# Nanobody variants against a Streptococcus DNA-binding protein

The target was a DNA-binding protein from Streptococcus, possibly a single domain of it: MQRLEVYKNYQHLYDLRMAILLNLSTIYLYNQDRNMCKQICYTLLEDAKNKKSYDRLAICYVRIGICTDDSKLIQKGFSLLELTDETSMLAHLKKEVETYHQPKEI

The starting nanobody, numbered sequentially along its chain, was: QVQLVESGGGLVQSGDSLRLSCTASGRSISIFSMGWYRQAPGKRRELVADISRVGIKDYADSVKGRFTISRDNTKDTVYLQMNSLKPEDTAVYYCNALNTFDLQSYWGKGTQVTVSS

Here is the predicted structure of the unmutated complex.
């Protein structure tokens, strides 16, 4: 077994872990566990920044914004997707905000 | 992996009706949120209608009362009934399947709808 093959396998396991964390953040959001969703999204955000993954950045910004009541962060996430053809992702994230970011009474 | 094929587009006159179909292969549509999007020349693709896994429907304001989305999971098919068509509805209509857990989506190649006045 060569060192390059071991490194490739580690890279695949790391990327699998990020995919699992994404699914977990969705589950915690849907269960309204804001603290757990937020903590997972911070890990995903660091990975998205390192990879320059704009769709993952947007997901993390919107979900962290929901979990922390930060409307400016939510809008930052939307703006990233408005520059792309990810129209179904944008529409879905807007529904997440409508469902899980319930602003307190004005 | 899922593949989506739209059909039912064409050229019609203002006030006419069309029914679009989108048939999936590779995976059942029962696990997806399904939607119709449209793109007119020089414009961004926009949501027209979507339908959740459990049948909750949502529509763009511009089509409410005229368009109806439905799904038949036994045929792996989603439909868009378009009534009272207007020239403003002219666009390529795209079918979309979205997995709401991992946010992966799949697009059809689109079907042209042209509404003449």
């Amino acid at each position: 077994m060569q060192r390059l093959e071991v490194y490739k396998n580690y890279q695949h396991l790391y990327d699998l872990r990020m995919a699992i964390l994404l699914n977990l953040s969705t589950i915690y959001l849907y269960n309204q566990d804001r603290n757990m969703c937020k903590q997972i999204c911070y890990t995903l955000l660091e990975d998205a920044k390192n990879k320059k993954s704009y769709d993952r950045l947007a997901i993390c910004y919107v979900r962290i914004g929901i979990c922390t009541d930060d409307s400016k962060l939510i809008q930052k996430g939307f703006s990233l997707l408005e520059l792309t053809d990810e129209t179904s992702m944008l529409a879905h994230l807007k529904k997440e905000v409508e469902t899980y970011h319930q602003p307190k009474e004005i | 992996q899922v593949q989506l094929v739209e059909s039912g587009g064409g050229l019609v006159q203002s006030g006419d009706s069309l029914r679009l179909s989108c048939t999936a292969s590779g995976r059942s549509i029962s696990i997806f949120s399904m939607g119709w999007y449209r793109q007119a020349p020089g414009k961004r693709r926009e949501l027209v209608a979507d339908i959740s896994r459990v049948g909750i429907k949502d529509y763009a304001d511009s089509v409410k009362g005229r368009f109806t989305i439905s799904r038949d999971n036994t045929k792996d098919t989603v439909y868009l009934q378009m009534n009272s068509l207007k020239p403003e509805d002219t666009a390529v209509y795209y079918c979309n399947a979205l997995n709401t857990f991992d946010l992966q989506s799949y697009w059809g190649k689109g079907t042209q709808v042209t509404v003449s006045s």

All structures and effects described here were computed, not measured in experiments.

## CDR3 and the surface around target H92 and S88

The first mutant was L98W/T100V. Both original CDR3 residues lay against target H92, and the backbone of T100 hydrogen-bonded to target Y30. With these changes present, the binder's predicted hold loosened greatly. No reliable pose emerged. Tryptophan may have been too bulky beside H92, though the two changes could not be judged separately.

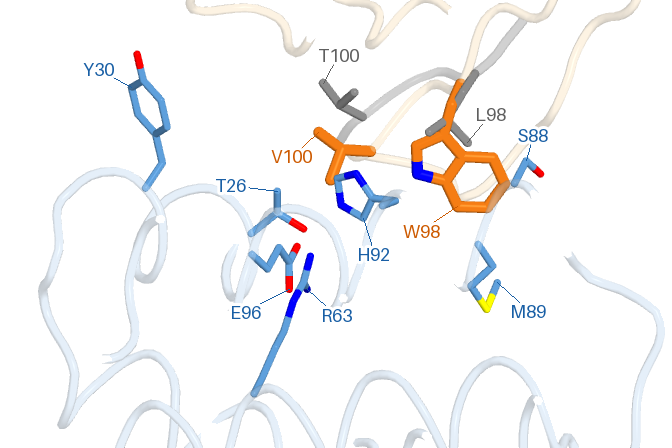
L98W/T100V near target Y30 and H92, with old side chains in gray, new ones in orange and target residues in blue. Here and below, any dashes link polar atoms that lie close in one sampled model; the text follows the consensus of the predictions, so the two can differ.

N96H replaced a CDR3 asparagine that hydrogen-bonded to target S88. Following this change, the modelled complex was far less stable. The binder could not be placed with confidence, perhaps because a larger, rigid ring could not reproduce the amide's hydrogen bond.

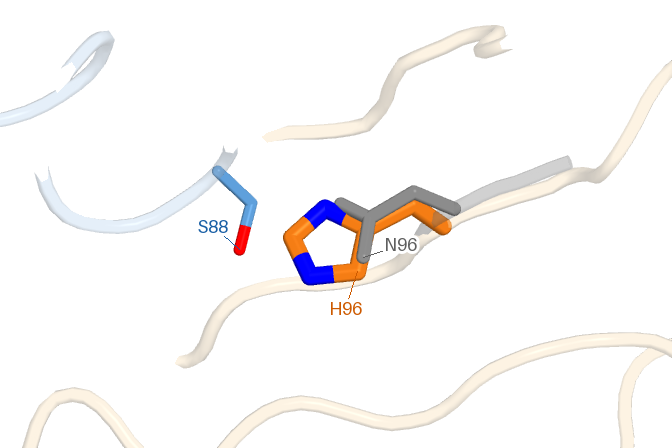
N96H beside target S88.

## The middle of CDR3 and its flanks

F101S removed a ring that rested on target T26 and Y30, at a position whose backbone also hydrogen-bonded to T26. The variant showed reduced predicted binding. Its pose was uncertain, but serine presumably covered too little of the surface that phenylalanine had buried.

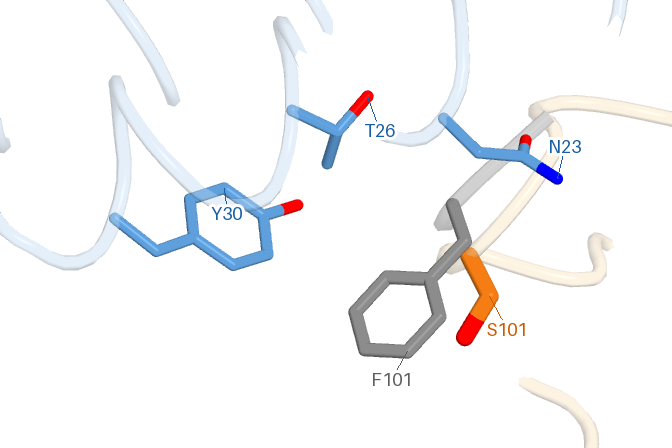
F101S laid onto the earlier pose, with target N23, T26 and Y30.

D102P changed an aspartate that only grazed target L22 and N23. With proline in place, the predicted hold tightened, and this mutant became the reference.

P102 settled against target L22, while binder F101 reached target N23 and framework W107 gained a hydrogen bond to target E86. The binder gave up its D58 salt bridge to target K95, the T100 contact with target H92 and the F101 backbone bond to target T26. Proline probably suited the leucine better than a charge did, and may also have stiffened the loop.

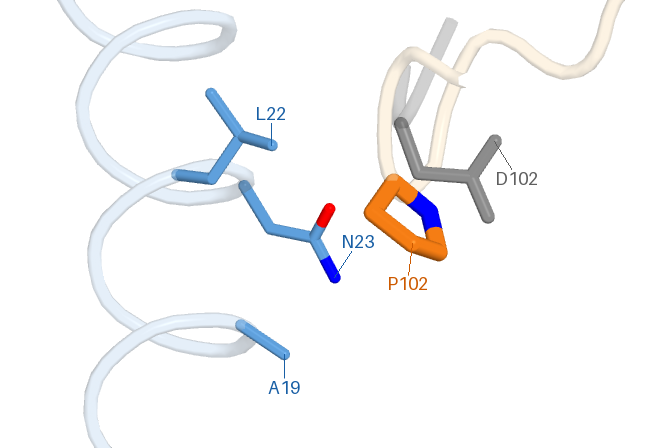
D102P with target A19, L22 and N23.

S105N enlarged a serine that by then barely reached target E86, S88 and M89. Following the change, the complex was predicted to be much less stable. No dependable pose remained. Such faint contacts explained little, although there may have been room only for a small side chain.

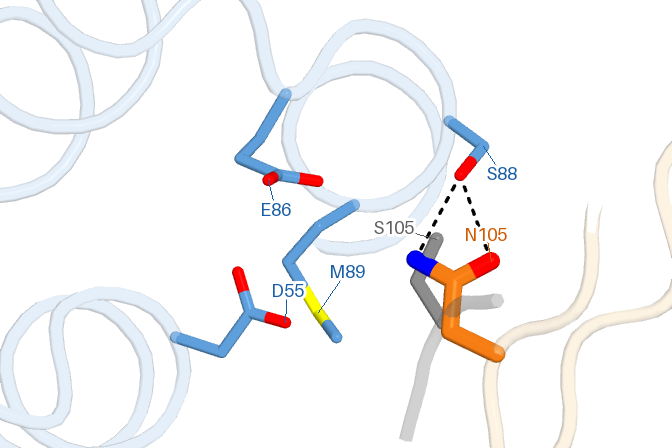
S105N with target D55, E86, S88 and M89.

F101W replaced the phenylalanine, which in the reference lay on target N23, T26 and I27. The variant showed improved predicted binding and took over as the reference. Tryptophan kept those contacts and extended to target Y30, so its broader ring likely covered this stretch of helix more fully.

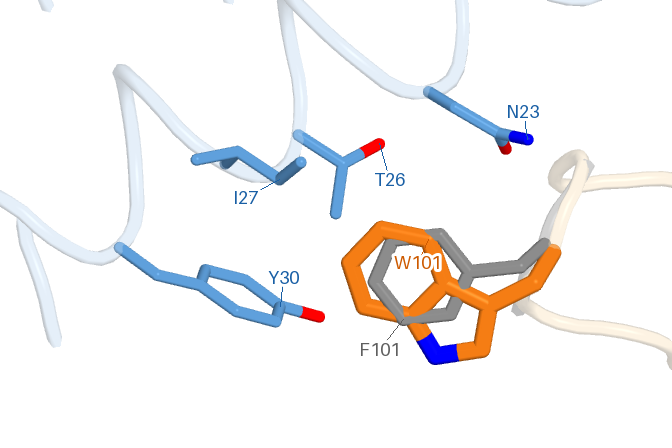
F101W with target N23, T26, I27 and Y30.

P102T/L103M altered both the proline on target L22 and the leucine nestled against target I59, M89 and H92. With this pair present, the predicted hold weakened sharply. The binder had no convincing placement. Losing proline's constraint was a plausible cause, but either change could have contributed.

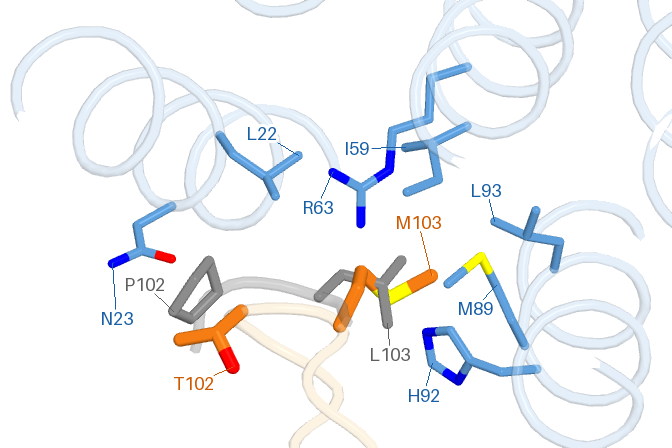
P102T/L103M with target L22, I59, M89 and H92.

W101M exchanged the ring spanning target N23, T26, I27 and Y30 for a flexible chain. Following this swap, the modelled complex was less stable. Methionine retained the other contacts but fell short of Y30. Together with the serine result, this suggested that the site preferred a broad aromatic surface.

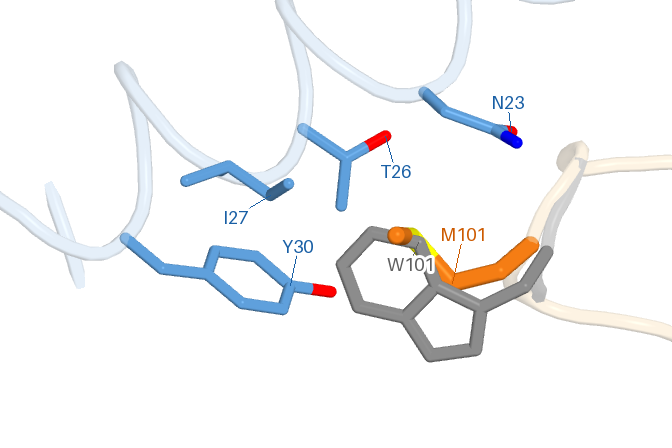
W101M with target N23, T26, I27 and Y30.

## The CDR3 leucines and their surroundings

L98F/L103G changed the binder leucine on target H92 and the one on target I59, M89 and H92. The variant showed greatly reduced predicted binding. No trustworthy pose was found. Glycine would have left a hydrophobic patch uncovered and phenylalanine might have crowded H92, but their effects were not separable here.

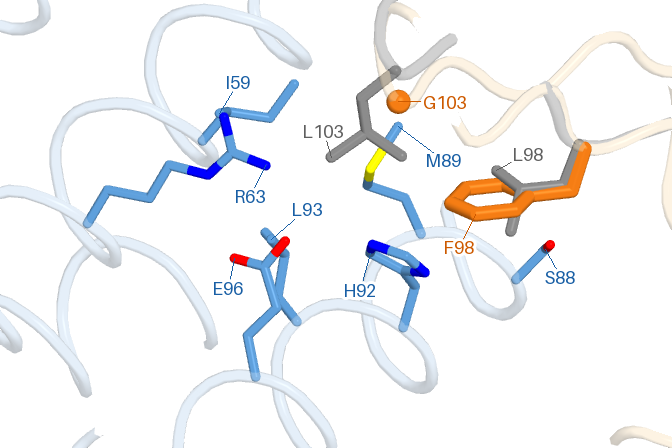
L98F/L103G laid onto the earlier pose, with target I59, M89 and H92.

K57I/Q104K combined a change in CDR2, where K57 had no lasting target contact, with one in CDR3, where Q104 just brushed target M89. With both present, the predicted hold tightened, and the pair was carried into the reference.

K104 formed a salt bridge with target D55, while I57 still made no steady contact. The new charge pair was the likelier explanation, although neither change was tested alone.

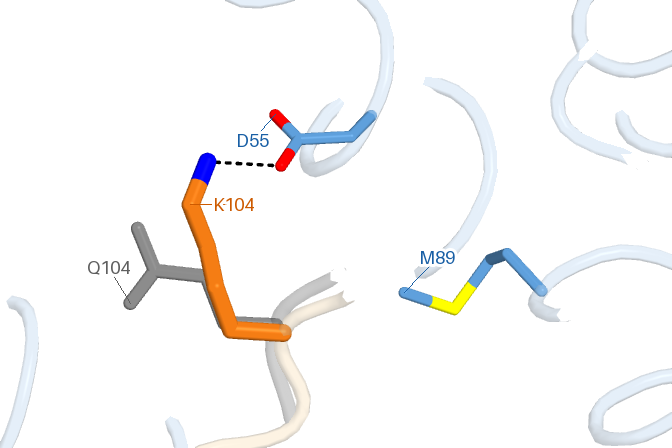
Q104K with target D55 and M89.

L103M was next made alone, replacing the leucine against target I59, M89 and H92. Following this change, the computed complex was less stable.

Methionine kept those partners and added target L93, and binder S105 gained a hydrogen bond to target E86, so the contacts did not explain the decline. Leucine's branched, less flexible shape may simply have fitted better. The surviving pose also hinted that P102T had been the more disruptive half of P102T/L103M.

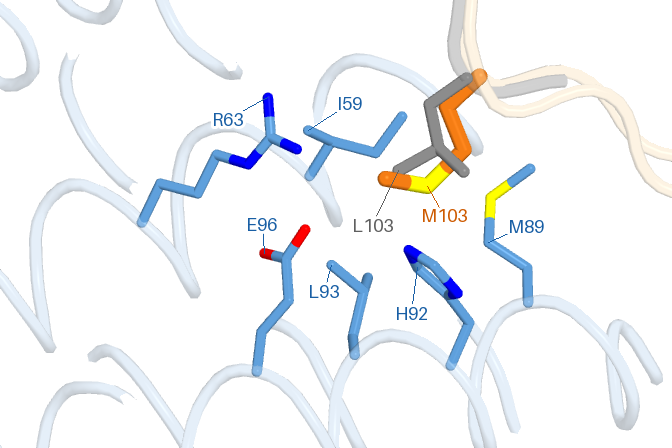
L103M with target I59, M89, H92 and L93.

L98F, also alone this time, replaced the leucine resting on target H92. The variant showed much weaker predicted binding. It had no reliable pose, so this change could have been enough to undo L98F/L103G. As with tryptophan, an aromatic ring probably did not fit here.

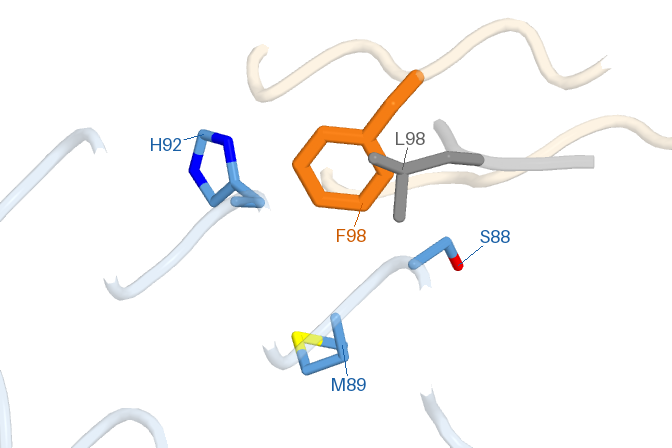
L98F with target S88, M89 and H92.

T100L changed a threonine that now only skimmed target N23, T26, Y30 and H92. With leucine present, the predicted hold loosened. L100 pressed against H92 and binder S105 hydrogen-bonded to target E86, but binder L103 lost target M89. In this setting, the larger side chain may have nudged L103 out of its best fit.

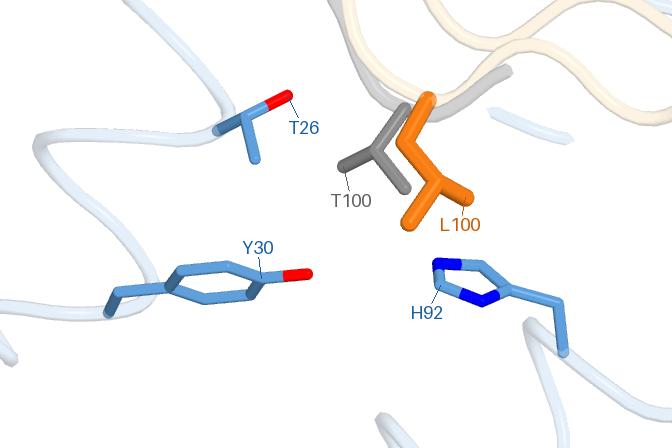
T100L with target T26, Y30 and H92.

L103M/K104N replaced the leucine on target I59, M89 and H92 along with the lysine paired with target D55. Following these changes, the modelled complex was less stable.

The salt bridge disappeared, and N104 and the M103 backbone hydrogen-bonded to target R56 instead. M103 also reached target L93, and binder S105 bonded to target E86 and S88, while binder W107 came off S88. Losing the charge pair may have hurt, but L103M had already been unfavorable alone.

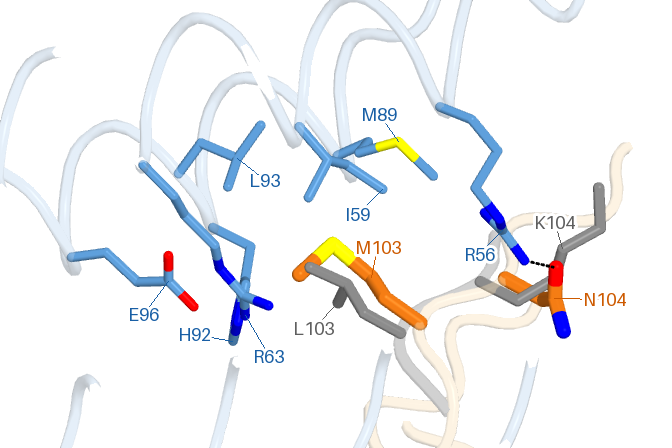
L103M/K104N with target R56, I59, M89, H92 and L93.

L98F/L103M again changed both leucines, which shared target H92, with L103 also touching target I59 and M89. The variant showed a large drop in predicted binding. Its placement was uncertain, as with L98F alone, suggesting that a more flexible neighbor could not make room for the ring.

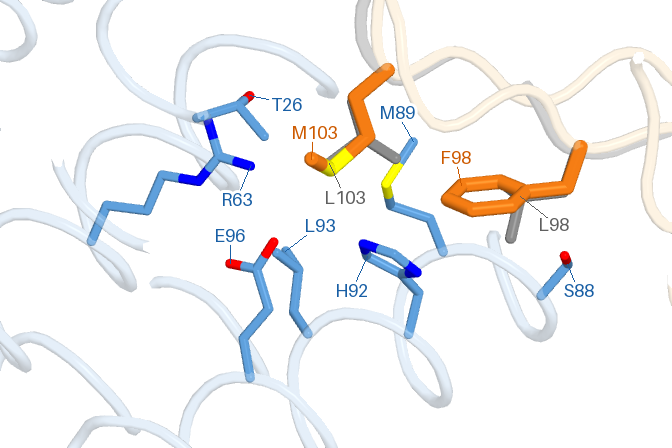
L98F/L103M laid onto the earlier pose, with target S88, M89 and H92.

T100L/L103M replaced the threonine lightly touching target N23, T26, Y30 and H92, and the leucine on target I59, M89 and H92. With both in place, the predicted hold loosened.

L100 met H92, and M103 added target L93. Binder S105 hydrogen-bonded to target E86 and S88, while binder W107 lost S88. Each change had been unfavorable alone, and the extra contacts apparently did not compensate.

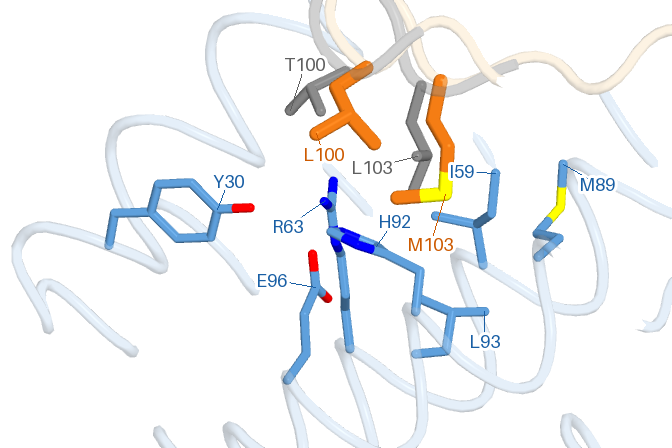
T100L/L103M with target Y30, I59, M89, H92 and L93.

N96W/L98A changed the asparagine bonded to target S88 and the leucine on target H92. Following these changes, the complex was predicted to be far less stable. No credible pose emerged. Tryptophan may have repeated histidine's problem at position 96, and alanine would have offered H92 little surface, but neither was isolated.

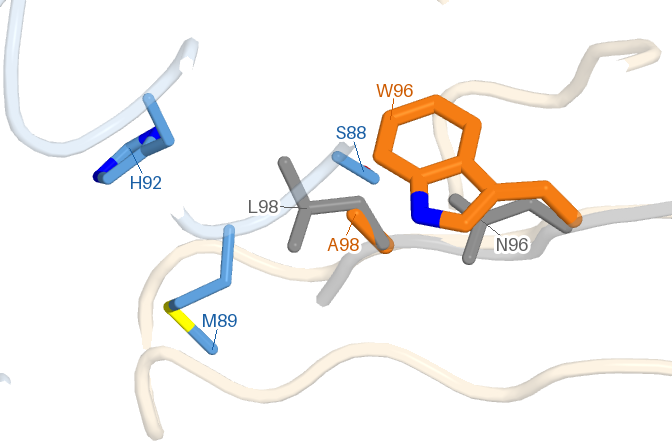
N96W/L98A laid onto the earlier pose, with target S88, M89 and H92.

## CDR1 and the middle of CDR3

S33K/T100L changed a CDR1 serine with no steady target contact, together with the threonine grazing target N23, T26, Y30 and H92. The variant showed improved predicted binding and became the reference.

The contacts did not explain the gain. K33 sat near target K95, a like charge, L100 only brushed target N23 and H92, and binder W101 lost target Y30. Since T100L alone had been unfavorable on the same background, the benefit presumably came from S33K or from the combination.

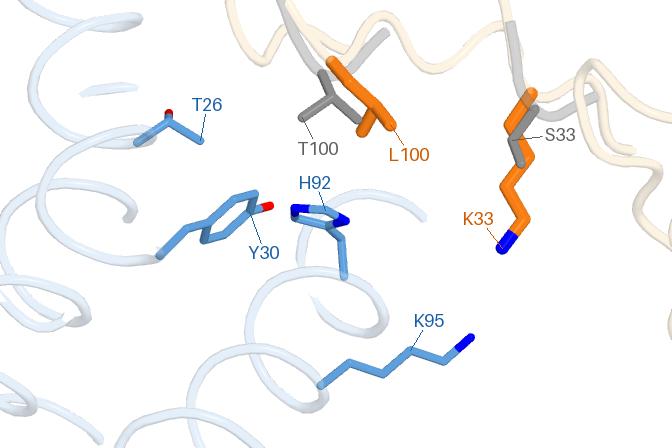
S33K/T100L with target T26, Y30, H92 and K95.

P102V replaced the proline lying against target L22. With valine present, the predicted hold loosened greatly.

The binder shifted, leaving V102 barely in reach of target R56. Binder W101 lost target T26 and I27, and binder L103 lost target H92. In exchange, binder K33 hydrogen-bonded to H92, binder L100 leaned on it, and framework L47 met target A91. Since valine is also nonpolar, proline's value probably lay largely in shaping the loop.

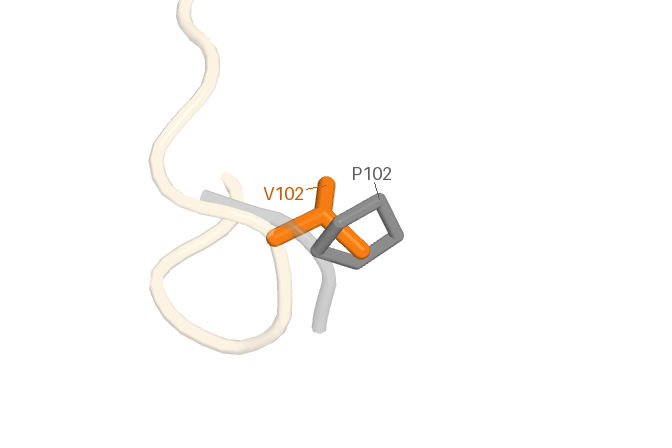
P102V with the old binder laid onto the new pose and no target residue close enough to draw.

## What this target wants from a binder

The best design overall carried S33K/K57I/T100L/F101W/D102P/Q104K. It was predicted to bind far better than the start, with a confidently modelled interface.

Its sequence was: QVQLVESGGGLVQSGDSLRLSCTASGRSISIFKMGWYRQAPGKRRELVADISRVGIIDYADSVKGRFTISRDNTKDTVYLQMNSLKPEDTAVYYCNALNLWPLKSYWGKGTQVTVSS

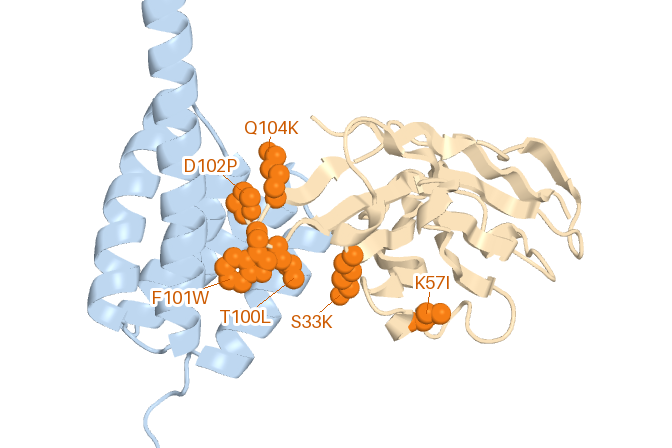
The whole final complex, with the target in pale blue, the binder in pale orange and side chains that differ from the start as orange spheres.

The predictions favored an interface carried mainly by CDR3: a broad aromatic at 101 over target N23, T26 and I27, proline at 102 against target L22, and leucines at 98 and 103 on target H92, with L103 also covering target I59 and M89. They favored keeping the small amide at 96 for target S88 and serine at 105. Lysine at 104 complemented target D55, although its benefit was seen only alongside K57I. Likewise, K33 and L100 were supported only as a pair.

The framework supplied further contacts that were never varied. Binder Y37 lay on target T87 and S88, R44 formed a salt bridge with target E82, R45 hydrogen-bonded to target D85 and T87, and W107 hydrogen-bonded to target E86.

The predictions argued against rings at binder positions 96 and 98, smaller nonaromatic residues at 101, replacing P102, methionine at 103 and asparagine at 105. Added contacts often accompanied weaker predicted binding, so side-chain fit and loop shape appeared to matter more than touching more of the target.